# Substitutions in a nanobody against a bacterial peptidylprolyl isomerase

The starting design was a 119-residue nanobody (VHH) set against a largely helical surface of a bacterial peptidylprolyl isomerase. All structures and binding outcomes described here were computed, not measured.

Target sequence: MKKIIITCALVMFTFIAKAQENKFASKRVATAVQYISSNMDLSEANVEFLKETLYNKYVSNAKKIRGKDLSQDEKKQVYRTAFIETRKKLMTVFSKEQVGEITKLERESFKK

Starting nanobody: EVQLVESGGGVVQPGGSLRLSCAASGFTFSSSFMYWYRQAAGIERELIASIDDDGDTNYVDSVKGRFTISRDNSENTMYLQMNSLRAEDTGLYYCAALFGRGGNIGYYWGQGTLVTVSS

Predicted complex (target, then binder):
């Protein structure tokens, strides 16, 4: 009985934390993509691809950092890996020049 | 540099109250999601309350109705009002922040403030 109660509480805490990260990621994607779309000509299909790609980056980064005592260097490594992977995925649809512009605009949207 | 500094912990009798504060700097506080975690001896750190950038709150059942999370964006500070404290509430209380910076999502913790509930 004690073991079952502790296990249920732990699962509930994990679910709440993940739900809040997903909500934050969704709000950030909406802001970023709106800003990017206002500054680039993108098809509807390209907008949906961009939304999915950025969402997966943000959720993956949050998951890798959540609840860990990472050094600054370890956090930088998480972000660098995410940047490389995201750029590689964007390059399957966008030109090198477009990926550069997308990355610049994404960063600018975080200043709002 | 991101800083989260908790304060307001102490020793209190069962049934008592405490108000914790988390002073934040180094990021845009008003667009962040903020959290209180606690860690009792022998237990992993657990989320107990959250408040998003719109002020929407969530609580785990064990603190619902007793604890109130709030934020003051003009002071870059989050609070936890803790009422009807129980011995089970003893632990280190950490604030945490989730925010965007440079095209990424950052997740940061403070050092914690100790709350001891004992007779």
């Amino acid at each position: 009985m004690k073991k079952i109660i502790i296990t249920c509480a732990l699962v509930m805490f994990t679910f709440i934390a993940k739900a809040q990260e997903n909500k934050f990621a969704s709000k950030r994607v909406a802001t970023a993509v709106q800003y990017i779309s206002s500054n680039m000509d993108l098809s509807e299909a390209n907008v949906e691809f961009l939304k999915e790609t950025l969402y997966n980056k943000y959720v993956s980064n949050a998951k890798k950092i959540r609840g860990k005592d990472l050094s600054q260097d370890e956090k930088k490594q998480v972000y660098r890996t995410a940047f490389i992977e995201t750029r590689k995925k964007l390059m399957t649809v966008f030109s090198k020049e477009q990926v550069g512009e997308i990355t610049k605009l994404e960063r600018e949207s975080f200043k709002k | 540099e991101v800083q989260l500094v908790e304060s307001g912990g102490g020793v209190v009798q069962p049934g008592g109250s405490l108000r914790l504060s988390c002073a934040a700097s180094g990021f845009t506080f008003s667009s962040s999601f903020m959290y209180w975690y606690r860690q009792a001896a022998g237990i992993e750190r657990e989320l107990i309350a959250s408040i998003d950038d719109d002020g929407d709150t969530n609580y785990v059942d064990s603190v619902k109705g007793r604890f109130t999370i709030s934020r003051d964006n003009s002071e870059n500070t989050m609070y936890l009002q803790m009422n009807s404290l129980r011995a089970e509430d003893t632990g280190l209380y950490y604030c945490a922040a989730l925010f965007g910076r440079g095209g990424n999502i950052g997740y940061y913790w403070g050092q914690g403030t100790l709350v001891t509930v004992s007779s």

Residues are numbered sequentially along each chain, not by an antibody scheme.

In the nanobody's first binding loop, CDR1, Phe33 and Tyr35 lay against the target helix bearing Gln20. In CDR2, Asp52, Asp53, Asp54 and Asp56 formed salt bridges with the target's Lys23 and Lys27. CDR3 reached from the target's Glu21 and Phe24 across to Asn61, Ile65 and Tyr79, while the framework touched the target's Phe13, Ile16, Ala17 and Gly67. Each new design was made from the running best, initially this one, and compared with it.

## F33Q and S50Y

The binder's Phe33 rested on the target's Gln20, Lys23, Phe24 and Lys27, while Ser50 only grazed Gln20. With F33Q and S50Y, the design came out behind in the prediction. It had no reliable pose, so lost aromatic packing and crowding by the new tyrosine were only possibilities.

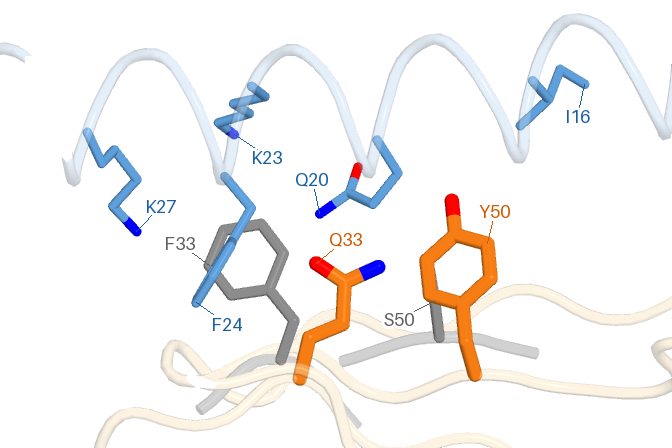
F33Q and S50Y, with old side chains in gray, new ones in orange, and target residues including Gln20, Lys23 and Phe24 in blue. Each close-up shows one of several predicted models, with close polar atoms joined by dashes; a bond that most other predictions lack is treated as absent in the text.

## F33M and D52S

F33M replaced the same ring with a flexible chain, and D52S removed an acid paired with the target's Lys23. Together they were predicted to be severely damaging. The binder could not be placed with confidence, though weakening two neighboring contacts on one helix was a plausible cause.

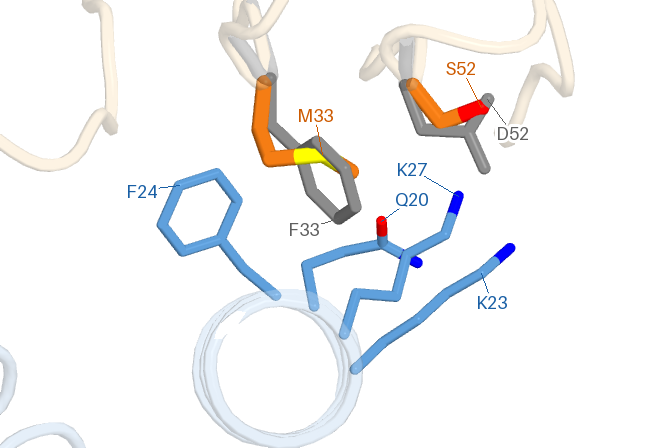
F33M and D52S laid onto the earlier design's pose, beside the target's Gln20, Lys23, Phe24 and Lys27.

## L98F and G100F

L98F enlarged a leucine that sat against the target's Glu21 and Phe24, and G100F put a ring where glycine had brushed the target's Phe24 and Phe110. The prediction put this design behind. Its pose was uncertain, but two added rings may have been more than CDR3 could accommodate.

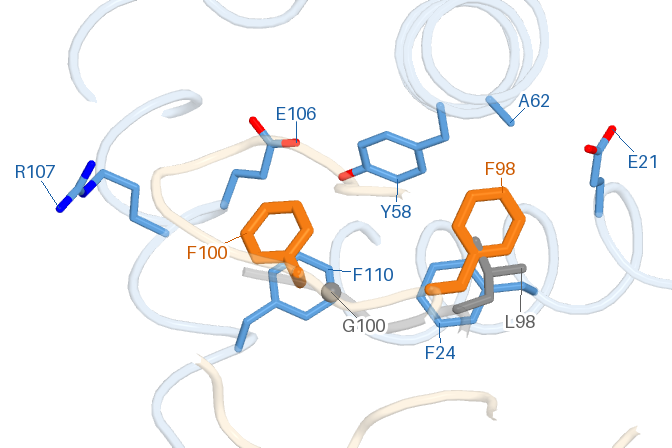
L98F and G100F among the target's Glu21, Phe24, Tyr58 and Phe110.

## N104Y and I105L

The binder's Asn104 hydrogen-bonded to the target's Asn61 and touched Tyr79. Its neighbor Ile105 lay against the target's Phe24, Ala25 and Tyr58, with a backbone hydrogen bond to Tyr79. N104Y with I105L was predicted to be damaging. No dependable pose emerged to explain why.

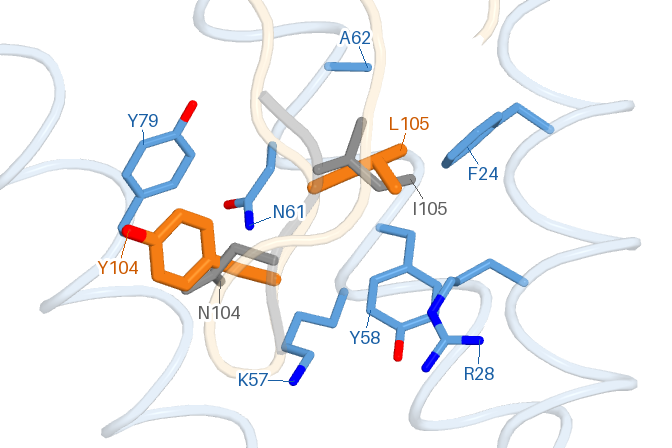
N104Y and I105L with the target's Phe24, Tyr58, Asn61 and Tyr79.

## D54E and Y107R

D54E lengthened an acid that bridged to the target's Lys27, and Y107R replaced a ring lying on the target's Glu21, Ile65 and Arg66. This design came out far behind in the prediction. Repulsion between the new arginine and the target's Arg66 was conceivable, but there was no trustworthy pose to support it.

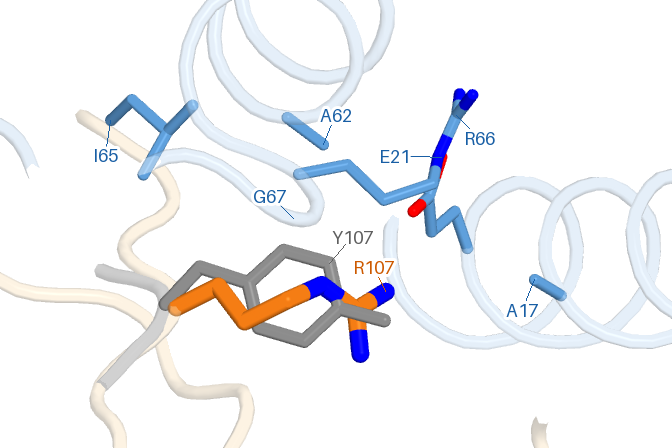
Y107R laid onto the earlier design's pose, near the target's Glu21, Ile65 and Arg66.

## D56L and Y107E

D56L removed one partner of the target's Lys23, while Y107E put an acid in place of the ring beside the target's Glu21. The pair was predicted to be tolerated, with no real gain, and was not kept. Leu56 found no lasting contact. Glu107 touched the target's Ile16 and hydrogen-bonded to its backbone, but sat near the like charge of Glu21. Gains and losses may have balanced.

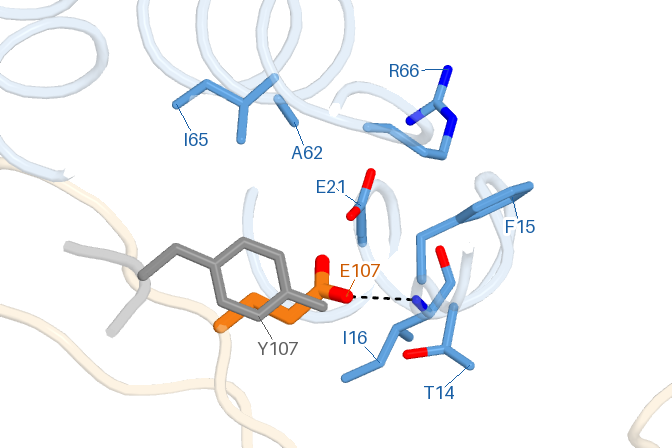
Y107E with the target's Ile16, Glu21, Ile65 and Arg66.

## G102Y and Y107Q

G102Y changed a glycine that skimmed the target's Arg107 and Phe110, and Y107Q exchanged the binder's Tyr107 ring for a neutral amide. The design came out level in the prediction and was set aside.

Tyr102 made no stable contact, while Gln107 lay on the target's Phe15 and Ile16, hydrogen-bonding to Glu21 and the Ile16 backbone. The binder shifted, gaining a bridge from Asp52 to the target's Lys27 but losing framework contacts at Val60 and Trp109, perhaps an even trade.

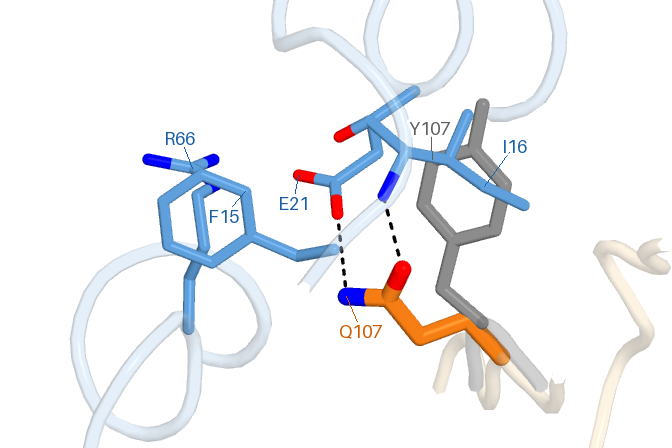
Y107Q, with the old binder laid onto the new pose, beside the target's Phe15, Ile16, Glu21 and Arg66.

## F33L and G102S

F33L put a smaller hydrophobic group in place of the ring spanning the target's Gln20 to Lys27, and G102S altered the glycine near the target's Phe110. These were predicted to be tolerated, leaving the running best unchanged. Leu33 touched the target's Gln20 and Glu21, and Ser102 remained peripheral. New bonds from the binder's Tyr35 and Asp54 to the target's Glu21 and Lys23, respectively, may have offset the reduced packing.

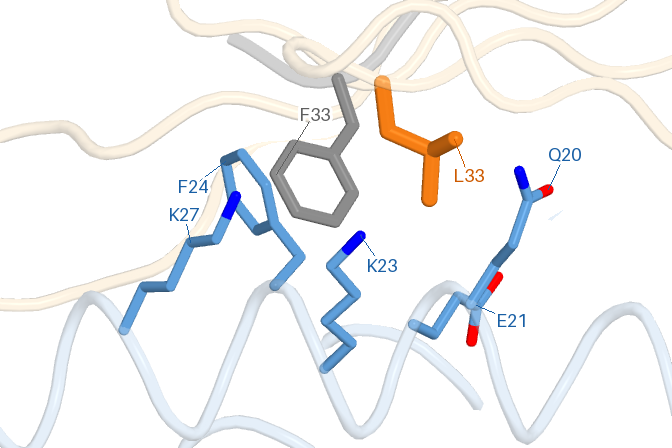
F33L with the target's Gln20, Glu21, Lys23, Phe24 and Lys27.

## G103E and Y107L

The binder's Gly103 hydrogen-bonded through its backbone to the target's Lys57, and Tyr107 covered the target's Glu21, Ile65 and Arg66. Combining G103E with Y107L was predicted to be damaging. The pose was unresolved, though the loop may have needed glycine's backbone freedom.

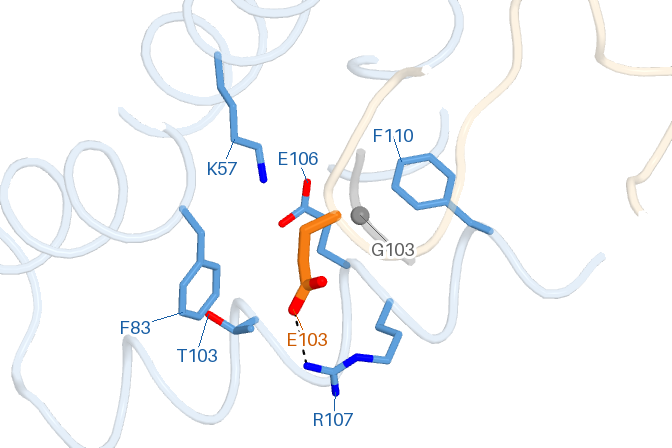
G103E near the target's Lys57, Phe83, Glu106 and Phe110.

## D52E and D54W

D52E and D54W altered acids paired with the target's Lys23 and Lys27, respectively. The result fell behind in the prediction. No convincing pose was found, but lengthening one acid and removing another could have spoiled the match to these lysines.

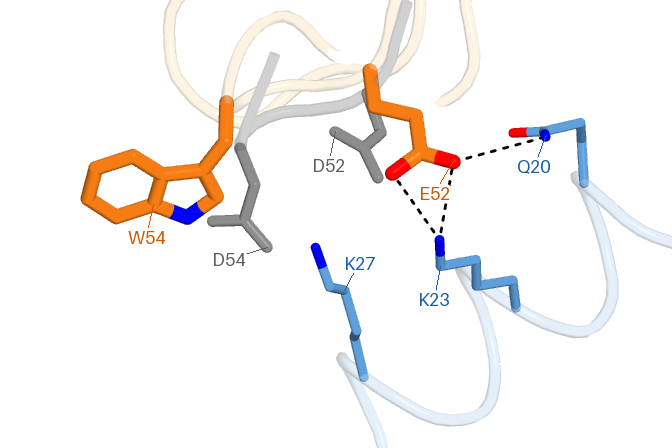
D52E and D54W beside the target's Gln20, Lys23 and Lys27.

## F99I and G106D

F99I changed a residue that only brushed the target's Phe24, and G106D one that scarcely reached the target's Tyr79. This design came out far ahead in the prediction and became the running best.

Ile99 remained marginal, but Asp106 formed a salt bridge with the target's Lys75, hydrogen-bonded to Tyr79, and lay against both and Ile65. The binder's Leu47 and Ile105 also gained contacts with the target's Phe13 and Ala62, respectively. A short acid serving both a lysine and a tyrosine was the likeliest explanation, although neither substitution was tested alone.

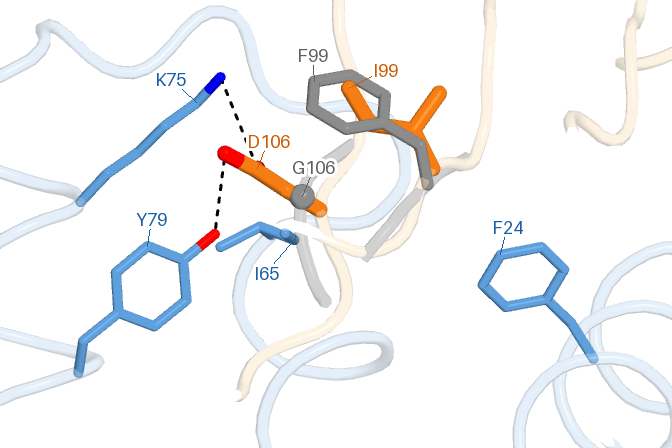
G106D and F99I with the target's Phe24, Ile65, Lys75 and Tyr79.

## N104W and Y108D

With Ile99 and Asp106 carried forward, N104W replaced the amide bonded to the target's Asn61, and Y108D replaced a ring that grazed the target's Lys75. The combination was predicted to be damaging.

Trp104 spread over the target's Lys57, Tyr79, Ala82 and Phe83, and Asp108 bridged to Lys75. However, position 104 lost its hydrogen bond, and the binder's Ile105 and Asp106 lost packing on the target's Ala62 and Tyr79. The new contacts may have come at the expense of the loop's fit.

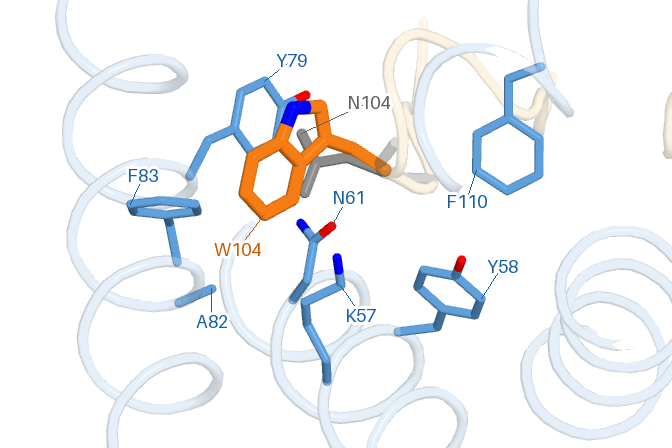
N104W among the target's Lys57, Asn61, Tyr79, Ala82 and Phe83.

## N58I and Y107I

In the running best, Asn58 touched the target's Ile16. Tyr107 lay on the target's Glu21, Ile65 and Arg66, hydrogen-bonding to Glu21 and, through its backbone, to Lys75. N58I with Y107I was predicted to be tolerated, but offered no advantage and was not kept.

Ile58 reached the target's Ile16 and Gln20, while Ile107 retained the Ile65 contact and the backbone bond. The tyrosine's bond to Glu21 thus appeared dispensable here.

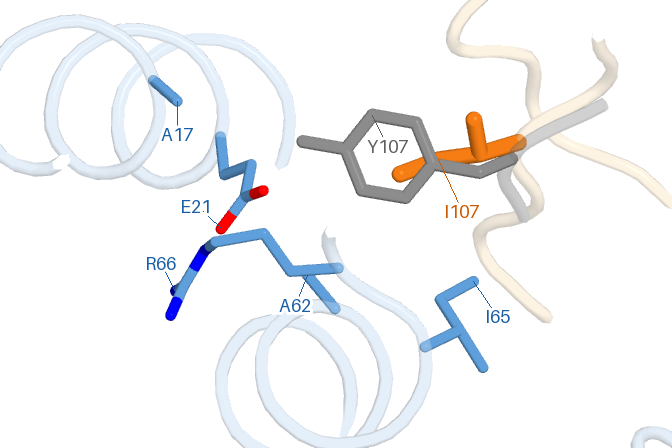
Y107I with the target's Glu21, Ala62, Ile65 and Arg66.

## L98F and Y107F

L98F added bulk against the target's Glu21 and Phe24, and Y107F removed the hydroxyl that could bond to Glu21. In the prediction, the design came out behind.

Phe98 extended to the target's Ala62, Ile65 and Arg66, and Phe107 lay on Ile65, Arg66 and Gly67. Meanwhile, the binder's Gly103 and Asn104 lost their hydrogen bonds to the target, suggesting that the added bulk displaced part of CDR3.

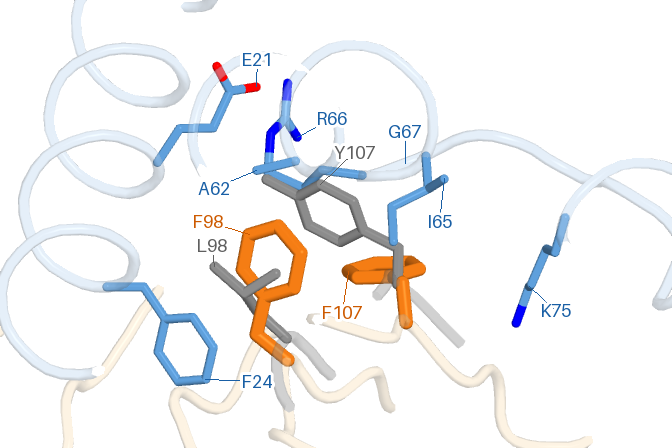
Y107F and L98F beside the target's Glu21, Phe24, Ile65 and Arg66.

## F33Q and R101L

F33Q removed the ring from the target's Gln20, Lys23 and Phe24, while R101L replaced an arginine in glancing contact with the target's Phe110. The pair was predicted to be strongly damaging.

Gln33 touched only the target's Gln20, hydrogen-bonding to it, and Leu101 stayed peripheral. Lost hydrophobic surface may have mattered, but the design with Leu33 had shed similar contacts without penalty, so the contacts did not fully explain the drop.

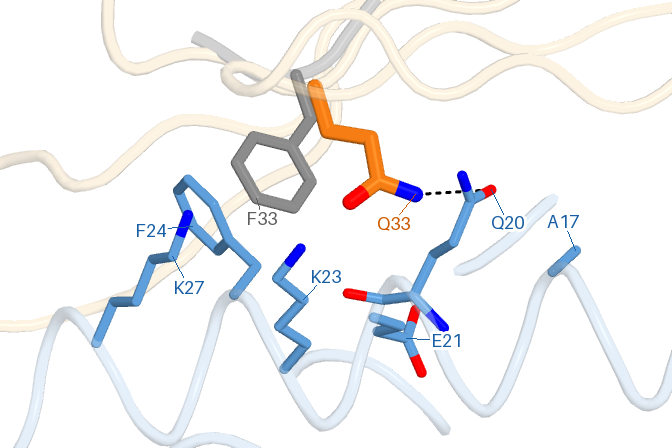
F33Q with the target's Gln20, Glu21, Lys23 and Phe24.

## N104Y and I105L with Ile99 and Asp106

N104Y and I105L were now made in the altered CDR3, where Asn104 met the target's Asn61 and Tyr79, and Ile105 met Phe24, Tyr58 and Ala62. They were predicted to be advantageous and were carried forward in the new running best.

Tyr104 lay along the target's Lys57, Asn61 and Tyr79, hydrogen-bonding to the Tyr79 backbone. Leu105 kept isoleucine's contacts, added the target's Ala25 and Arg28, and made a backbone bond to Asn61. Since the same pair had set the starting design back, the earlier substitutions probably positioned the loop to use these side chains.

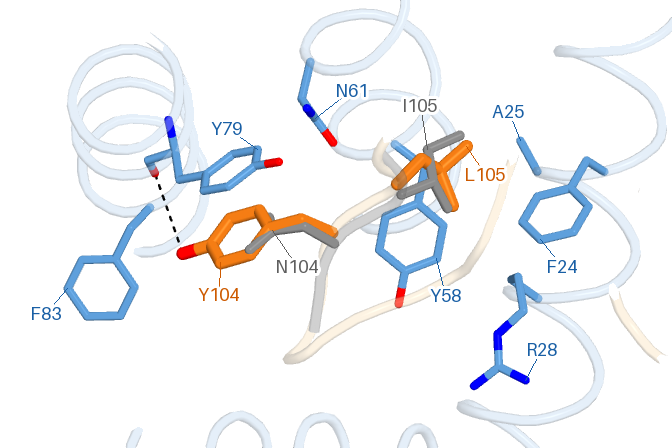
I105L and N104Y among the target's Phe24, Arg28, Tyr58, Asn61 and Tyr79.

## D52E and G103Q

D52E lengthened a partner of the target's Lys23, and G103Q added a side chain where the backbone bonded to the target's Lys57. This design came out behind in the prediction.

Both interactions survived. Glu52 also hydrogen-bonded to the target's Gln20, and Gln103 to the target's Glu106 and Thr103 backbone. The binder's Leu47 and Asn58 lost contact with the target's Ala17 and Ile16, respectively, and this or loop strain may have outweighed the new bonds.

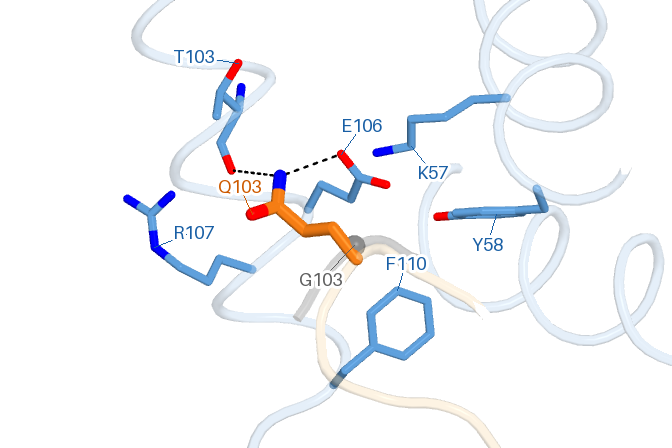
G103Q near the target's Lys57, Thr103, Glu106 and Arg107.

## F33M and N58W

The binder's Phe33 still rested on the target's Gln20, Lys23 and Phe24, and Asn58 on Ile16. Introducing F33M and N58W was predicted to be damaging.

Met33 traded the target's Lys23 for Glu21, and Trp58 reached nothing new despite its size. Contacts elsewhere were both gained and lost, leaving no clear cause.

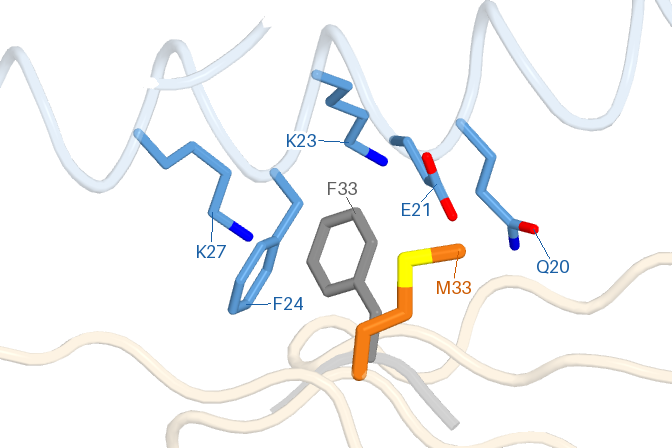
F33M beside the target's Gln20, Glu21, Lys23 and Phe24.

## L98Y and R101F

L98Y replaced the leucine on the target's Glu21 and Phe24, and R101F the arginine at the edge of the target's Phe110. The prediction placed this design far behind.

Both rings kept their predecessors' partners, but the binder's Tyr104 lost its contact with the target's Asn61 and its bond to Tyr79. Bulk at position 98 may again have disturbed CDR3, or Arg101 may have had a role its contacts did not reveal.

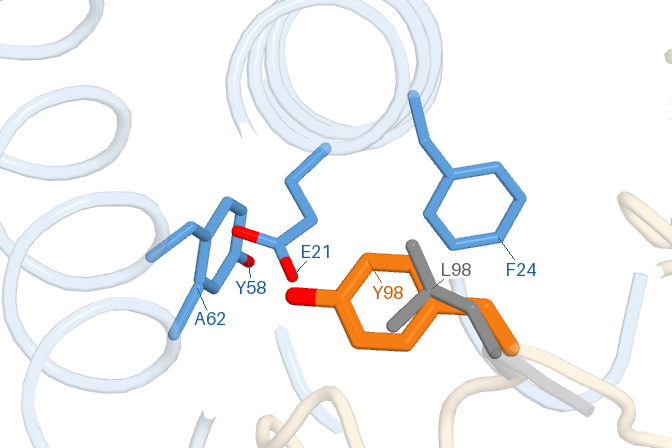
L98Y with the target's Glu21, Phe24, Tyr58 and Ala62.

## The final design and what this target wants

The best design carried F99I, N104Y, I105L and G106D. It came out far ahead of the start in the prediction, with a confidently modelled interface.

Final nanobody: EVQLVESGGGVVQPGGSLRLSCAASGFTFSSSFMYWYRQAAGIERELIASIDDDGDTNYVDSVKGRFTISRDNSENTMYLQMNSLRAEDTGLYYCAALIGRGGYLDYYWGQGTLVTVSS

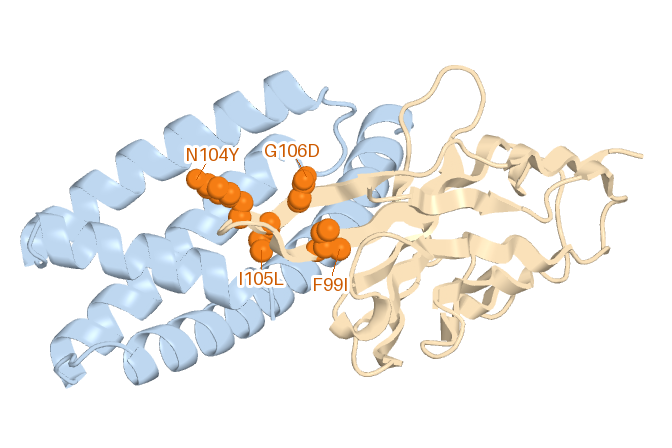
The final complex, with the target in pale blue, the binder in pale orange, and side chains that differ from the start as orange spheres.

The predictions favored a CDR3 with a short acid at position 106 for the target's Lys75 and Tyr79, accompanied by Ile99. In that setting, they also favored tyrosine at 104, offering a ring and a hydrogen bond, and leucine at 105 against the target's hydrophobic Phe24, Tyr58 and Ala62. Elsewhere on the binder, they favored phenylalanine or leucine at 33, and aspartates at 52 and 54 facing the target's Lys23 and Lys27. Binder positions 56, 102 and 107 accepted some changes without benefit.

The predictions disfavored designs with an aromatic ring at binder position 98, glutamine or methionine at 33, or replacements for Asp52, Asp54, Arg101 or Gly103, although these always came paired with another substitution. Extra contacts alone were not enough, and the predictions generally favored side chains that suited their target neighbors while preserving the fit of the surrounding loop.